# Substitutions in a minibinder against CcmA

## The starting interface

The starting design was a 63-residue minibinder set against the strands of its target, the cell shape determination protein CcmA from Flavobacteriaceae.

Target sequence: MFNSDKKKASGQQDDLVMERNRISKKTTFKGEIISQGDFRIDGTIEGELTTTGKIIIGPDGKVFGKVKCVNADIEGFFDGHLEVKNSLCLKPTAKVSGEVYMESLTVEPGAIFNANCKMLSSIKELNAKTIEAKEERKQDVSEIS

Starting binder sequence: SLEPIFNLQLQIPEDYEGDEYEVEGDGIPSEGQRVRVYLTFEKVKEGDKNVYKTKSRKVVPLN

This is the structural model for those sequences.
């Protein structure tokens, strides 16, 4: 009985998601979801969600637990372990905490991110963009710290 | 994975308009090697708004 079978009137948004699943605002799901589709979360998830698709946490959405996905847009709340293989985007109302693994992070002003994280992307342009750090003689006594 | 895990506290002010934003985080030590991680974000236009997207990351050893 804990599946995402409520895709009623909101199906008018089909051009946004090819194989979408939606957790509606008044729904709390507890358990595990394994999918290949996209998810729009406007309610509460407590547990695990694994997909090869995109996750969208709406402004009222709350997710506690473990999420693995390829791309994520967060307007609401996440606390737990989040793995995003490509891009994580935080909207102004987002609050994200816990552990976060991602390749790329995009932040809109206002979003709150407080997590232990790891960047999974390859290193690029680091040498050209770290001139101010190099000017500190590579010691721990820099004004940056 | 070869990259360090680091603690990051990030909130770009709502009225911030700079072309770049830099934030630092502390590496989670695993064998006493302390590091500091610097993330630089560049302002990018996406649709009607400006957002800040990771541009570069630098890991600096601490003594």
């Amino acid at each position: 009985m804990f599946n995402s079978d409520k895709k009623k009137a909101s199906g008018q948004q089909d051009d946004l998601v090819m194989e979408r699943n939606r957790i509606s605002k008044k729904t709390t799901f507890k358990g595990e979801i394994i999918s290949q589709g996209d998810f729009r979360i406007d309610g509460t998830i407590e547990g695990e969600l694994t997909t090869t698709g995109k996750i969208i946490i709406g402004p009222d959405g709350k997710v506690f637990g473990k999420v693995k996905c390829v791309n994520a847009d967060i307007e609401g709340f996440f606390d737990g372990h989040l793995e995003v293989k490509n891009s994580l985007c935080l909207k102004p109302t987002a609050k994200v905490s816990g552990e976060v693994y991602m390749e790329s992070l995009t932040v809109e002003p206002g979003a709150i991110f407080n997590a232990n994280c790891k960047m999974l992307s390859s290193i690029k342009e680091l040498n050209a963009k770290t001139i101010e750090a190099k000017e500190e003689r590579k010691q721990d006594v820099s004004e940056i710290s | 994975s070869l990259e360090p895990i680091f603690n990051l506290q990030l909130q770009i002010p709502e009225d911030y308009e700079g072309d770049e934003y830099e934030v630092e985080g502390d590496g989670i030590p695993s064998e006493g090697q302390r590091v500091r991680v610097y993330l630089t974000f560049e302002k990018v236009k996406e649709g009607d708004k400006n957002v800040y997207k990771t541009k570069s990351r630098k890991v600096v050893p601490l003594n």

Two stretches of the binder made backbone hydrogen bonds to the target. In strand 1 and the following loop, binder F6, L8, L10 and I12 paired with target C117, A115, F113 and G110, respectively. In strand 4, binder Y52 and T54 paired with target V107 and L105. Binder side chains covered a hydrophobic patch formed by target L105, V107, F113, C117 and M119, and binder K49 made a salt bridge with target E108.

All structures and outcomes here came from a structural model, so they are plausible predictions that no experiment has checked. Every substitution was in the binder, and each design was compared with the baseline, the best design up to that point.

## Strand 1, its adjoining loop and strands 3 and 4

Design 1 combined Q11L and R57L, and its predicted affinity was far lower. Binder Q11, in the loop, had hydrogen-bonded to the backbone of target G110 and rested against target I112, while binder R57 in strand 4 had touched target M119. The variant could not be placed reliably. Leucine cannot make a side-chain hydrogen bond, but neither substitution could be blamed alone.

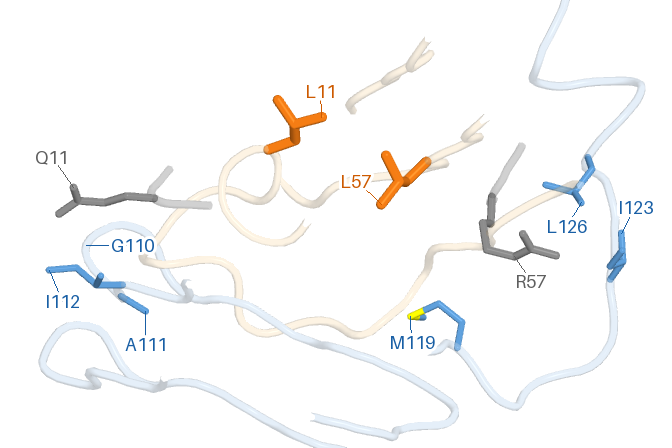
Q11L and R57L overlaid on the baseline pose, with old side chains gray, new ones orange and target residues, including G110, I112 and M119, blue. Only one of the repeated predictions is pictured each time, with dashes for its possible hydrogen bonds; the text counts only contacts that most of the models share.

F6L with Y52W, design 2, was computed to be strongly unfavorable. Besides pairing their backbones, binder F6 had covered target C117 and M119, and binder Y52 had lain against target P109. No dependable binding mode remained. Leucine may have underfilled the first site, or tryptophan crowded the second.

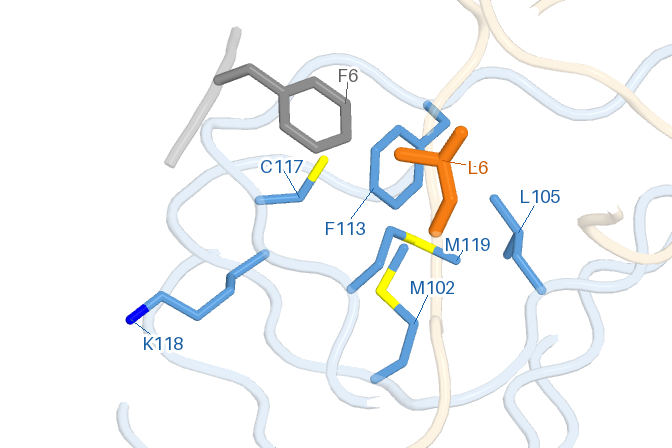
F6L overlaid near target F113, C117 and M119.

Design 3, L8E with V51N, was predicted to be very harmful. Binder L8 had sat against target F113 and C117, and binder V51 against target T106 and E108. The model no longer settled on a complex, plausibly because burying a charge or an amide in place of a hydrocarbon side chain is costly.

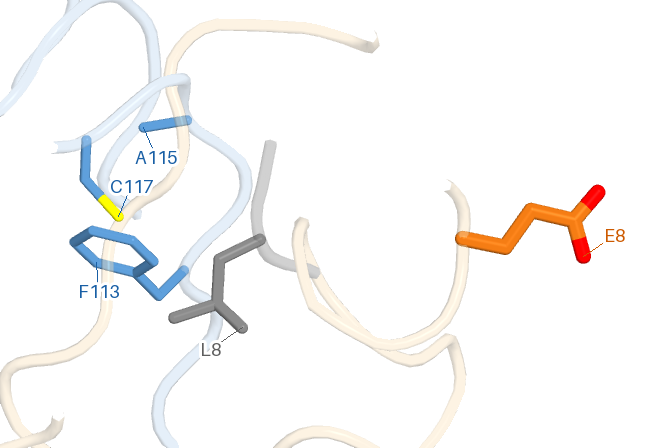
L8E overlaid near target F113, A115 and C117.

F6Y and E14Y left predicted affinity about unchanged in design 4. Binder Y6 kept the backbone bond and packing with target C117 but lost target M119. In the loop, binder Y14 lay against target P109 and G110, which the glutamate had only grazed, and binder I28 gained contact with target N116. An aromatic replacement at position 6 thus seemed acceptable, although gains and losses may have cancelled.

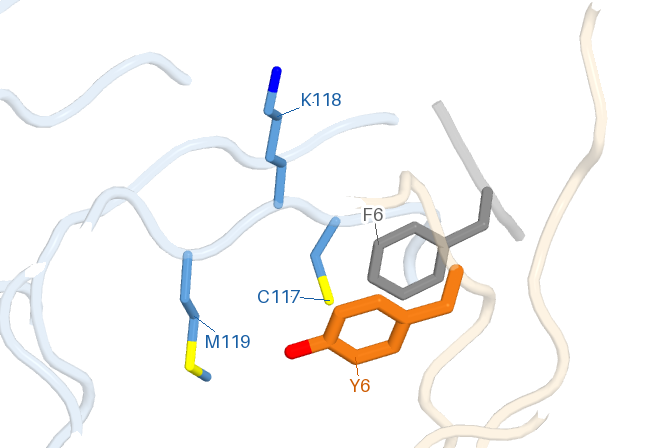
F6Y with target C117, K118 and M119.

In design 5, Q11H and R36V gave a much lower predicted affinity. Binder Q11 had contacted target G110 and I112, whereas binder R36 in strand 3 had no lasting partner on the target. That pointed toward the histidine, but the variant's placement was uncertain, and an effect of valine on the binder's fold remained possible.

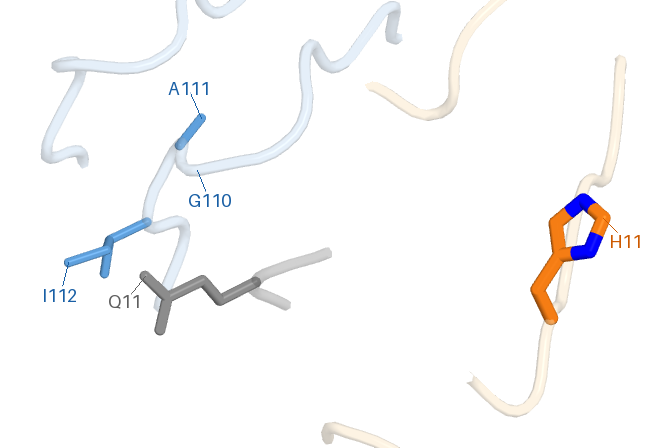
Q11H overlaid near target G110, A111 and I112.

Design 6 carried F6A and P13I and was computed to be highly unfavorable, with no credible docked structure. Alanine removed the ring that had covered target C117 and M119. Binder P13 had only brushed target P109, but its rigidity may have shaped the loop.

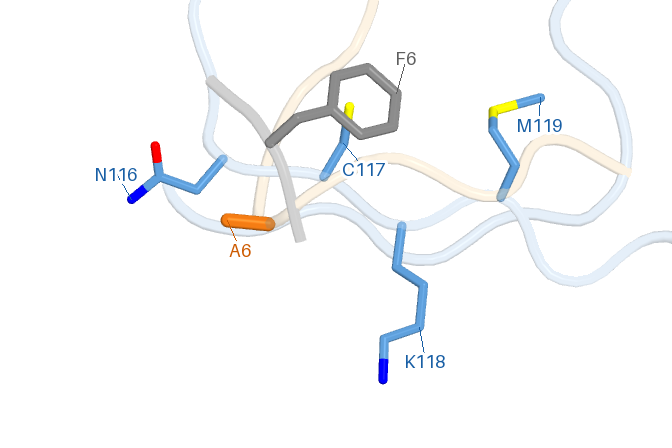
F6A overlaid near target N116, C117 and M119.

L10A with I12K, design 7, was also predicted to be very harmful. Both binder residues had leaned on target V107, and binder I12 on target P109 as well. The model found no reliable arrangement, perhaps because shortening one side chain and charging the other stripped the hydrophobic cover from target V107.

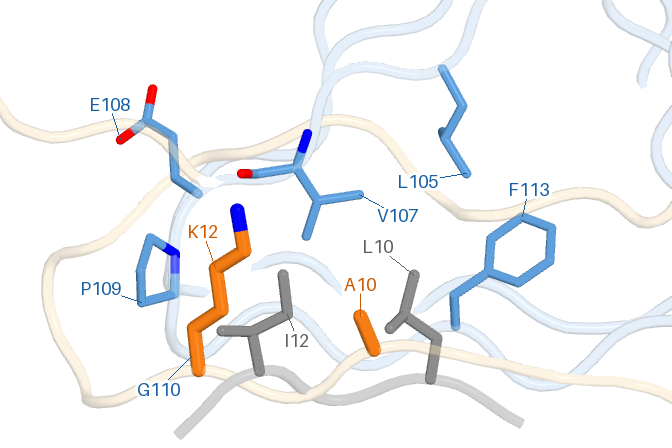
L10A and I12K overlaid near target V107, P109 and F113.

## Strands 2 to 4 and the interface rim

R36S and K53I were predicted to be harmless in design 8. Binder position 36 still made no persistent target contact. In strand 4, binder I53 settled against target T106, where the lysine had only skimmed target L105 and T106. The added packing brought no evident benefit, so the starting design remained the baseline.

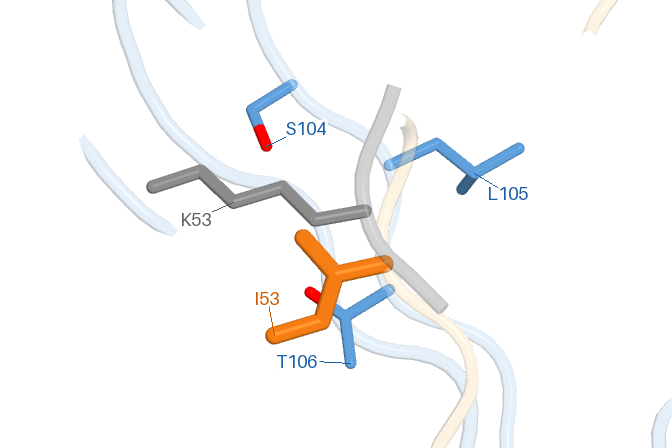
K53I with target S104, L105 and T106.

Design 9 introduced R34L and K58Q, and predicted affinity was higher. Binder position 34 in strand 3 had no regular target contact before or after, while binder Q58 met target N127, which the lysine had not held. That contact, the removal of positive charge or an effect on the fold might have contributed. Both substitutions were carried forward as the new baseline.

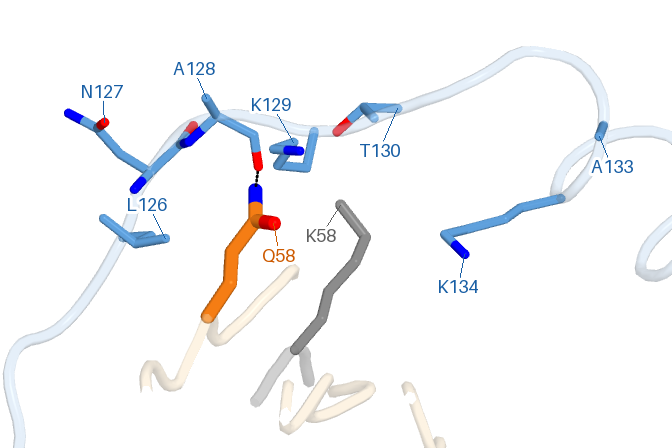
K58Q with target L126, N127 and K129.

R36Q with T54W, design 10, was computed to be strongly unfavorable. In this baseline, binder R36 lay near the like charge of target K138, so neutralizing it seemed an unlikely cause. Binder T54 had fitted against target L105, hydrogen-bonding to its backbone through both main chain and side chain. Tryptophan's bulk and lack of a hydroxyl could explain why no convincing complex formed.

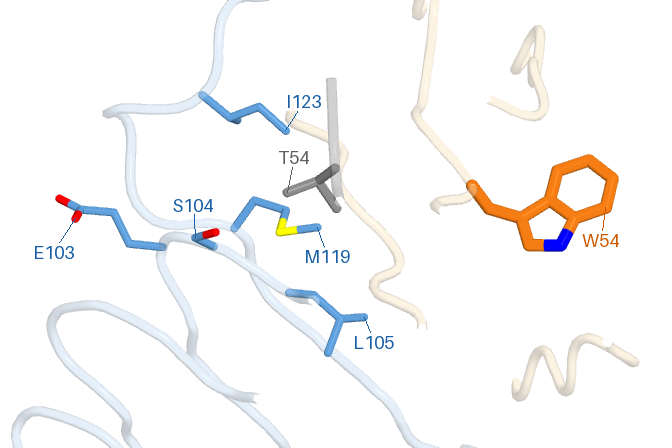
T54W overlaid near target L105, M119 and I123.

With E3A and F41I, design 11 had a lower predicted affinity. Near the binder's N terminus, A3 kept the glutamate's contact with target K118 but not with target S121. In strand 3, binder I41 no longer held target L105 as the phenylalanine had. Either loss could have mattered, and a new hydrogen bond from binder R57 to the backbone of target M119 did not compensate.

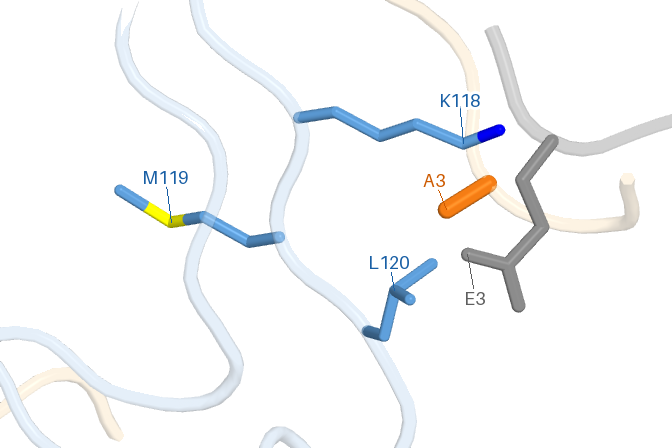
E3A with target K118, M119 and L120, the old binder overlaid on the new pose.

Design 12, E24R with Y38E, was computed to be neutral. Binder position 24 in strand 2 stayed out of the interface. Binder Y38 had touched target K134, and the glutamate made no steady contact despite its complementary charge. Elsewhere, binder L10 gained packing against target F113.

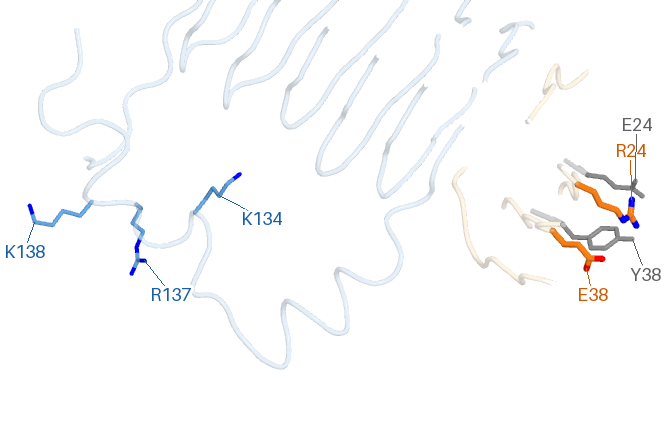
Y38E and E24R with target K134, R137 and K138.

Pairing E24R with Y38F in design 13 was likewise predicted to be harmless. Neither new side chain engaged the target consistently. The contact with target K134 had again been lost without apparent cost, suggesting that it contributed little.

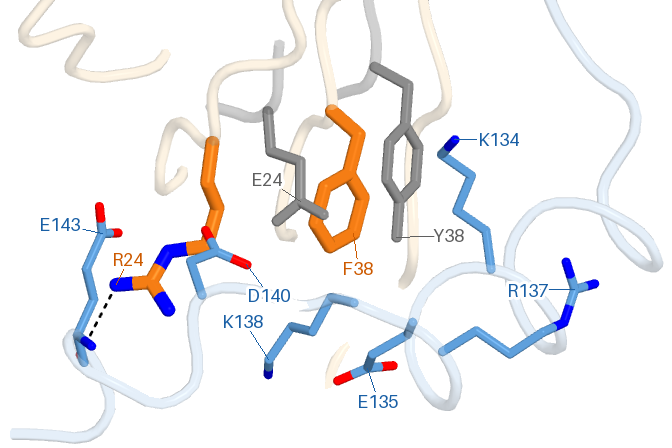
Y38F and E24R with target K134, E135 and K138.

## Strand 4 and the loop beside the target's turn

P13E and V51K made predicted affinity far lower in design 14, and the binder's position became uncertain. Binder V51 had nestled against target T106 and E108. Although lysine could in principle pair with that glutamate, a compact, strand-favoring valine may have suited the site better. Losing binder P13, at the edge of target P109, was another possible cause.

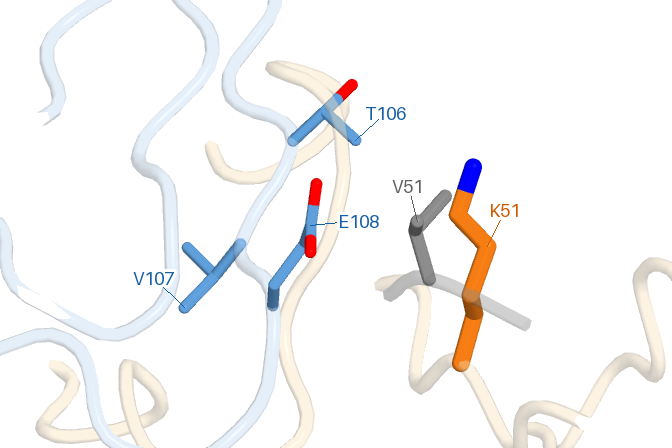
V51K overlaid near target T106, V107 and E108.

Design 15, E14K with Y52N, was predicted to be severely harmful and gave no trustworthy complex. Binder E14 had made only glancing contact with target P109 and G110, whereas binder Y52 had paired with target V107 and covered target P109. Asparagine seemed the likelier cause, since it lacks the ring and favors strands less.

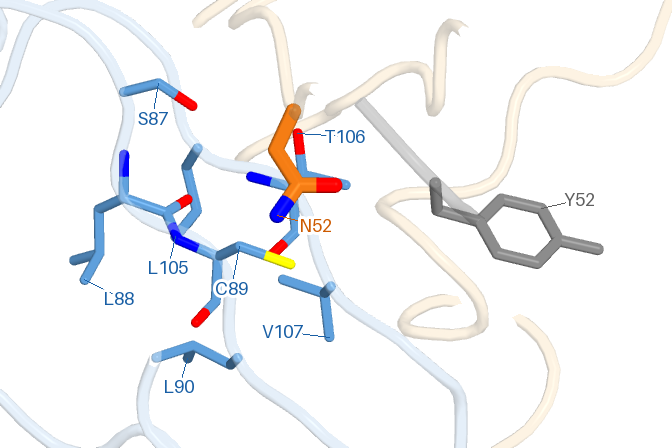
Y52N overlaid near target L105, T106 and V107.

P29D with R57K, design 16, was computed to be favorable. Binder position 29 in strand 2 had no stable target contact in either form. Binder R57 had rested on target M119 and I123, while the lysine only grazed those residues and target N127 and I131. The contacts did not explain the gain. Both substitutions joined the baseline.

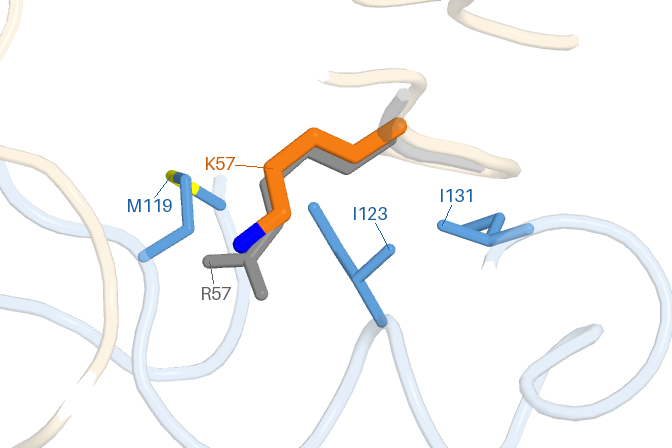
R57K with target M119, I123 and I131, the old binder overlaid on the new pose.

In design 17, K53R and K57M left predicted affinity essentially level. Binder R53 and M57 turned faint contacts into packing against target T106 and M119, respectively, and binder E3 gained a salt bridge with target K118. Closer contact at these positions apparently added little, and neither substitution was kept.

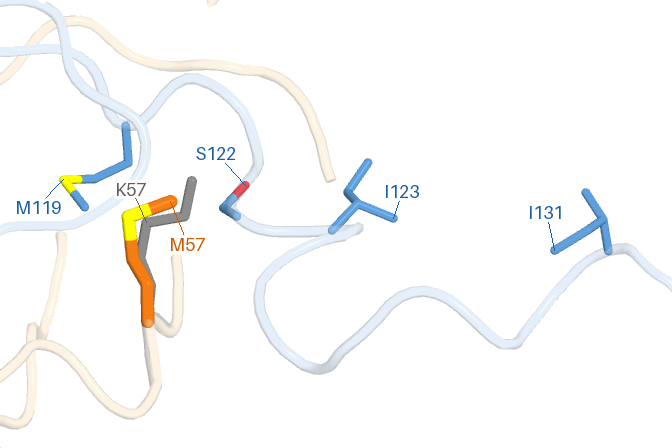
K57M with target M119, I123 and I131.

Design 18 combined P13F and K49Y and was computed to be very unfavorable, leaving no well-defined binding mode. Tyrosine could not replace the salt bridge from binder K49 to target E108. The binder loop also lost its proline beside target P109, so charge and loop shape could not be separated.

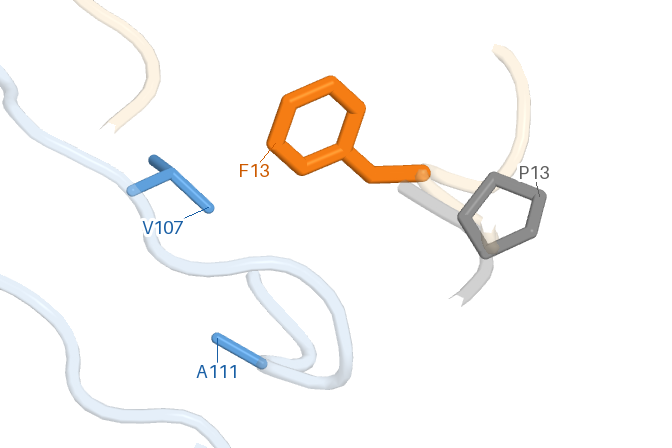
P13F overlaid near target V107 and A111.

Q9Y and Q11I were predicted to be harmless in design 19. Binder Y9 lay against target N114, which the glutamine had scarcely reached in this baseline, and binder I11 kept the contact with target I112. Binder K57 gained a backbone bond with target K124 and contact with target E125, while binder E3 came near that glutamate's like charge. Position 11 could therefore accept a strand-favoring hydrophobic residue here, but the baseline stayed as it was.

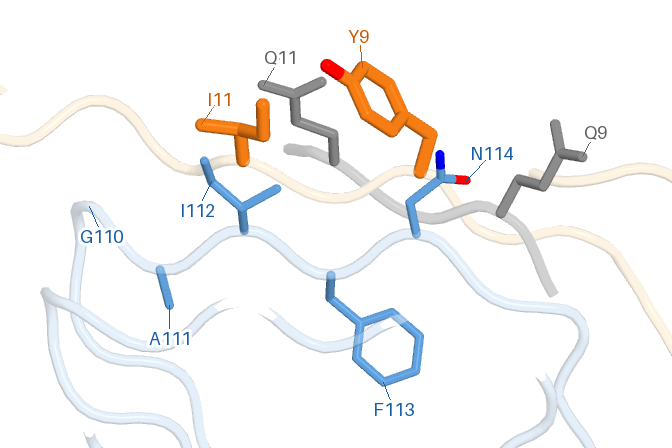
Q11I and Q9Y with target G110, I112 and N114.

## The whole interface

The best design overall was design 16, carrying P29D, R34L, R57K and K58Q. Its predicted affinity was far higher than that of the start, and its interface was modelled with confidence, with the original backbone pairing intact.

Final binder sequence: SLEPIFNLQLQIPEDYEGDEYEVEGDGIDSEGQLVRVYLTFEKVKEGDKNVYKTKSKQVVPLN

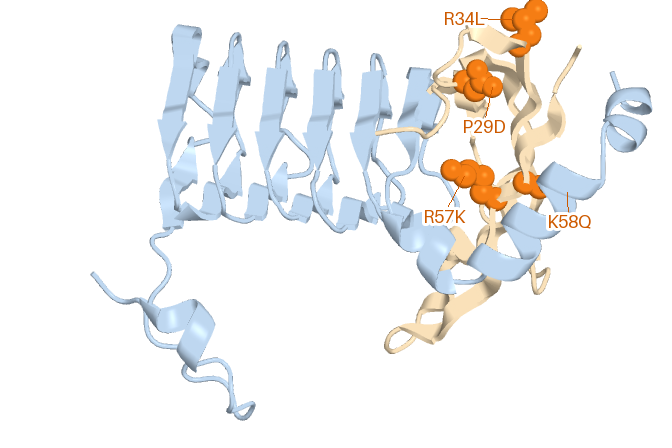
The final complex, with the target pale blue, the binder pale orange and the side chains of P29D, R34L, R57K and K58Q as orange spheres.

The predictions favored a binder that paired its backbone with the target through positions 6, 8, 10, 12, 52 and 54 and covered the neighboring hydrophobic surface. On the binder, that meant an aromatic ring at 6, sizeable aliphatic side chains at 8, 10 and 12, valine at 51 and tyrosine at 52. It also meant phenylalanine at 41 and a compact threonine at 54 against target L105, with lysine at 49 facing target E108. Because substitutions came in pairs, each preference remained an inference.

The predictions disfavored shrinking or charging these core side chains, or enlarging binder positions 52 and 54 to tryptophan. Every design that replaced binder P13 also had a far lower predicted affinity. Binder positions 9, 24, 38 and 53 were more tolerant. The predicted gains came from peripheral pairs of substitutions that made the binder's net charge more negative and left the core untouched.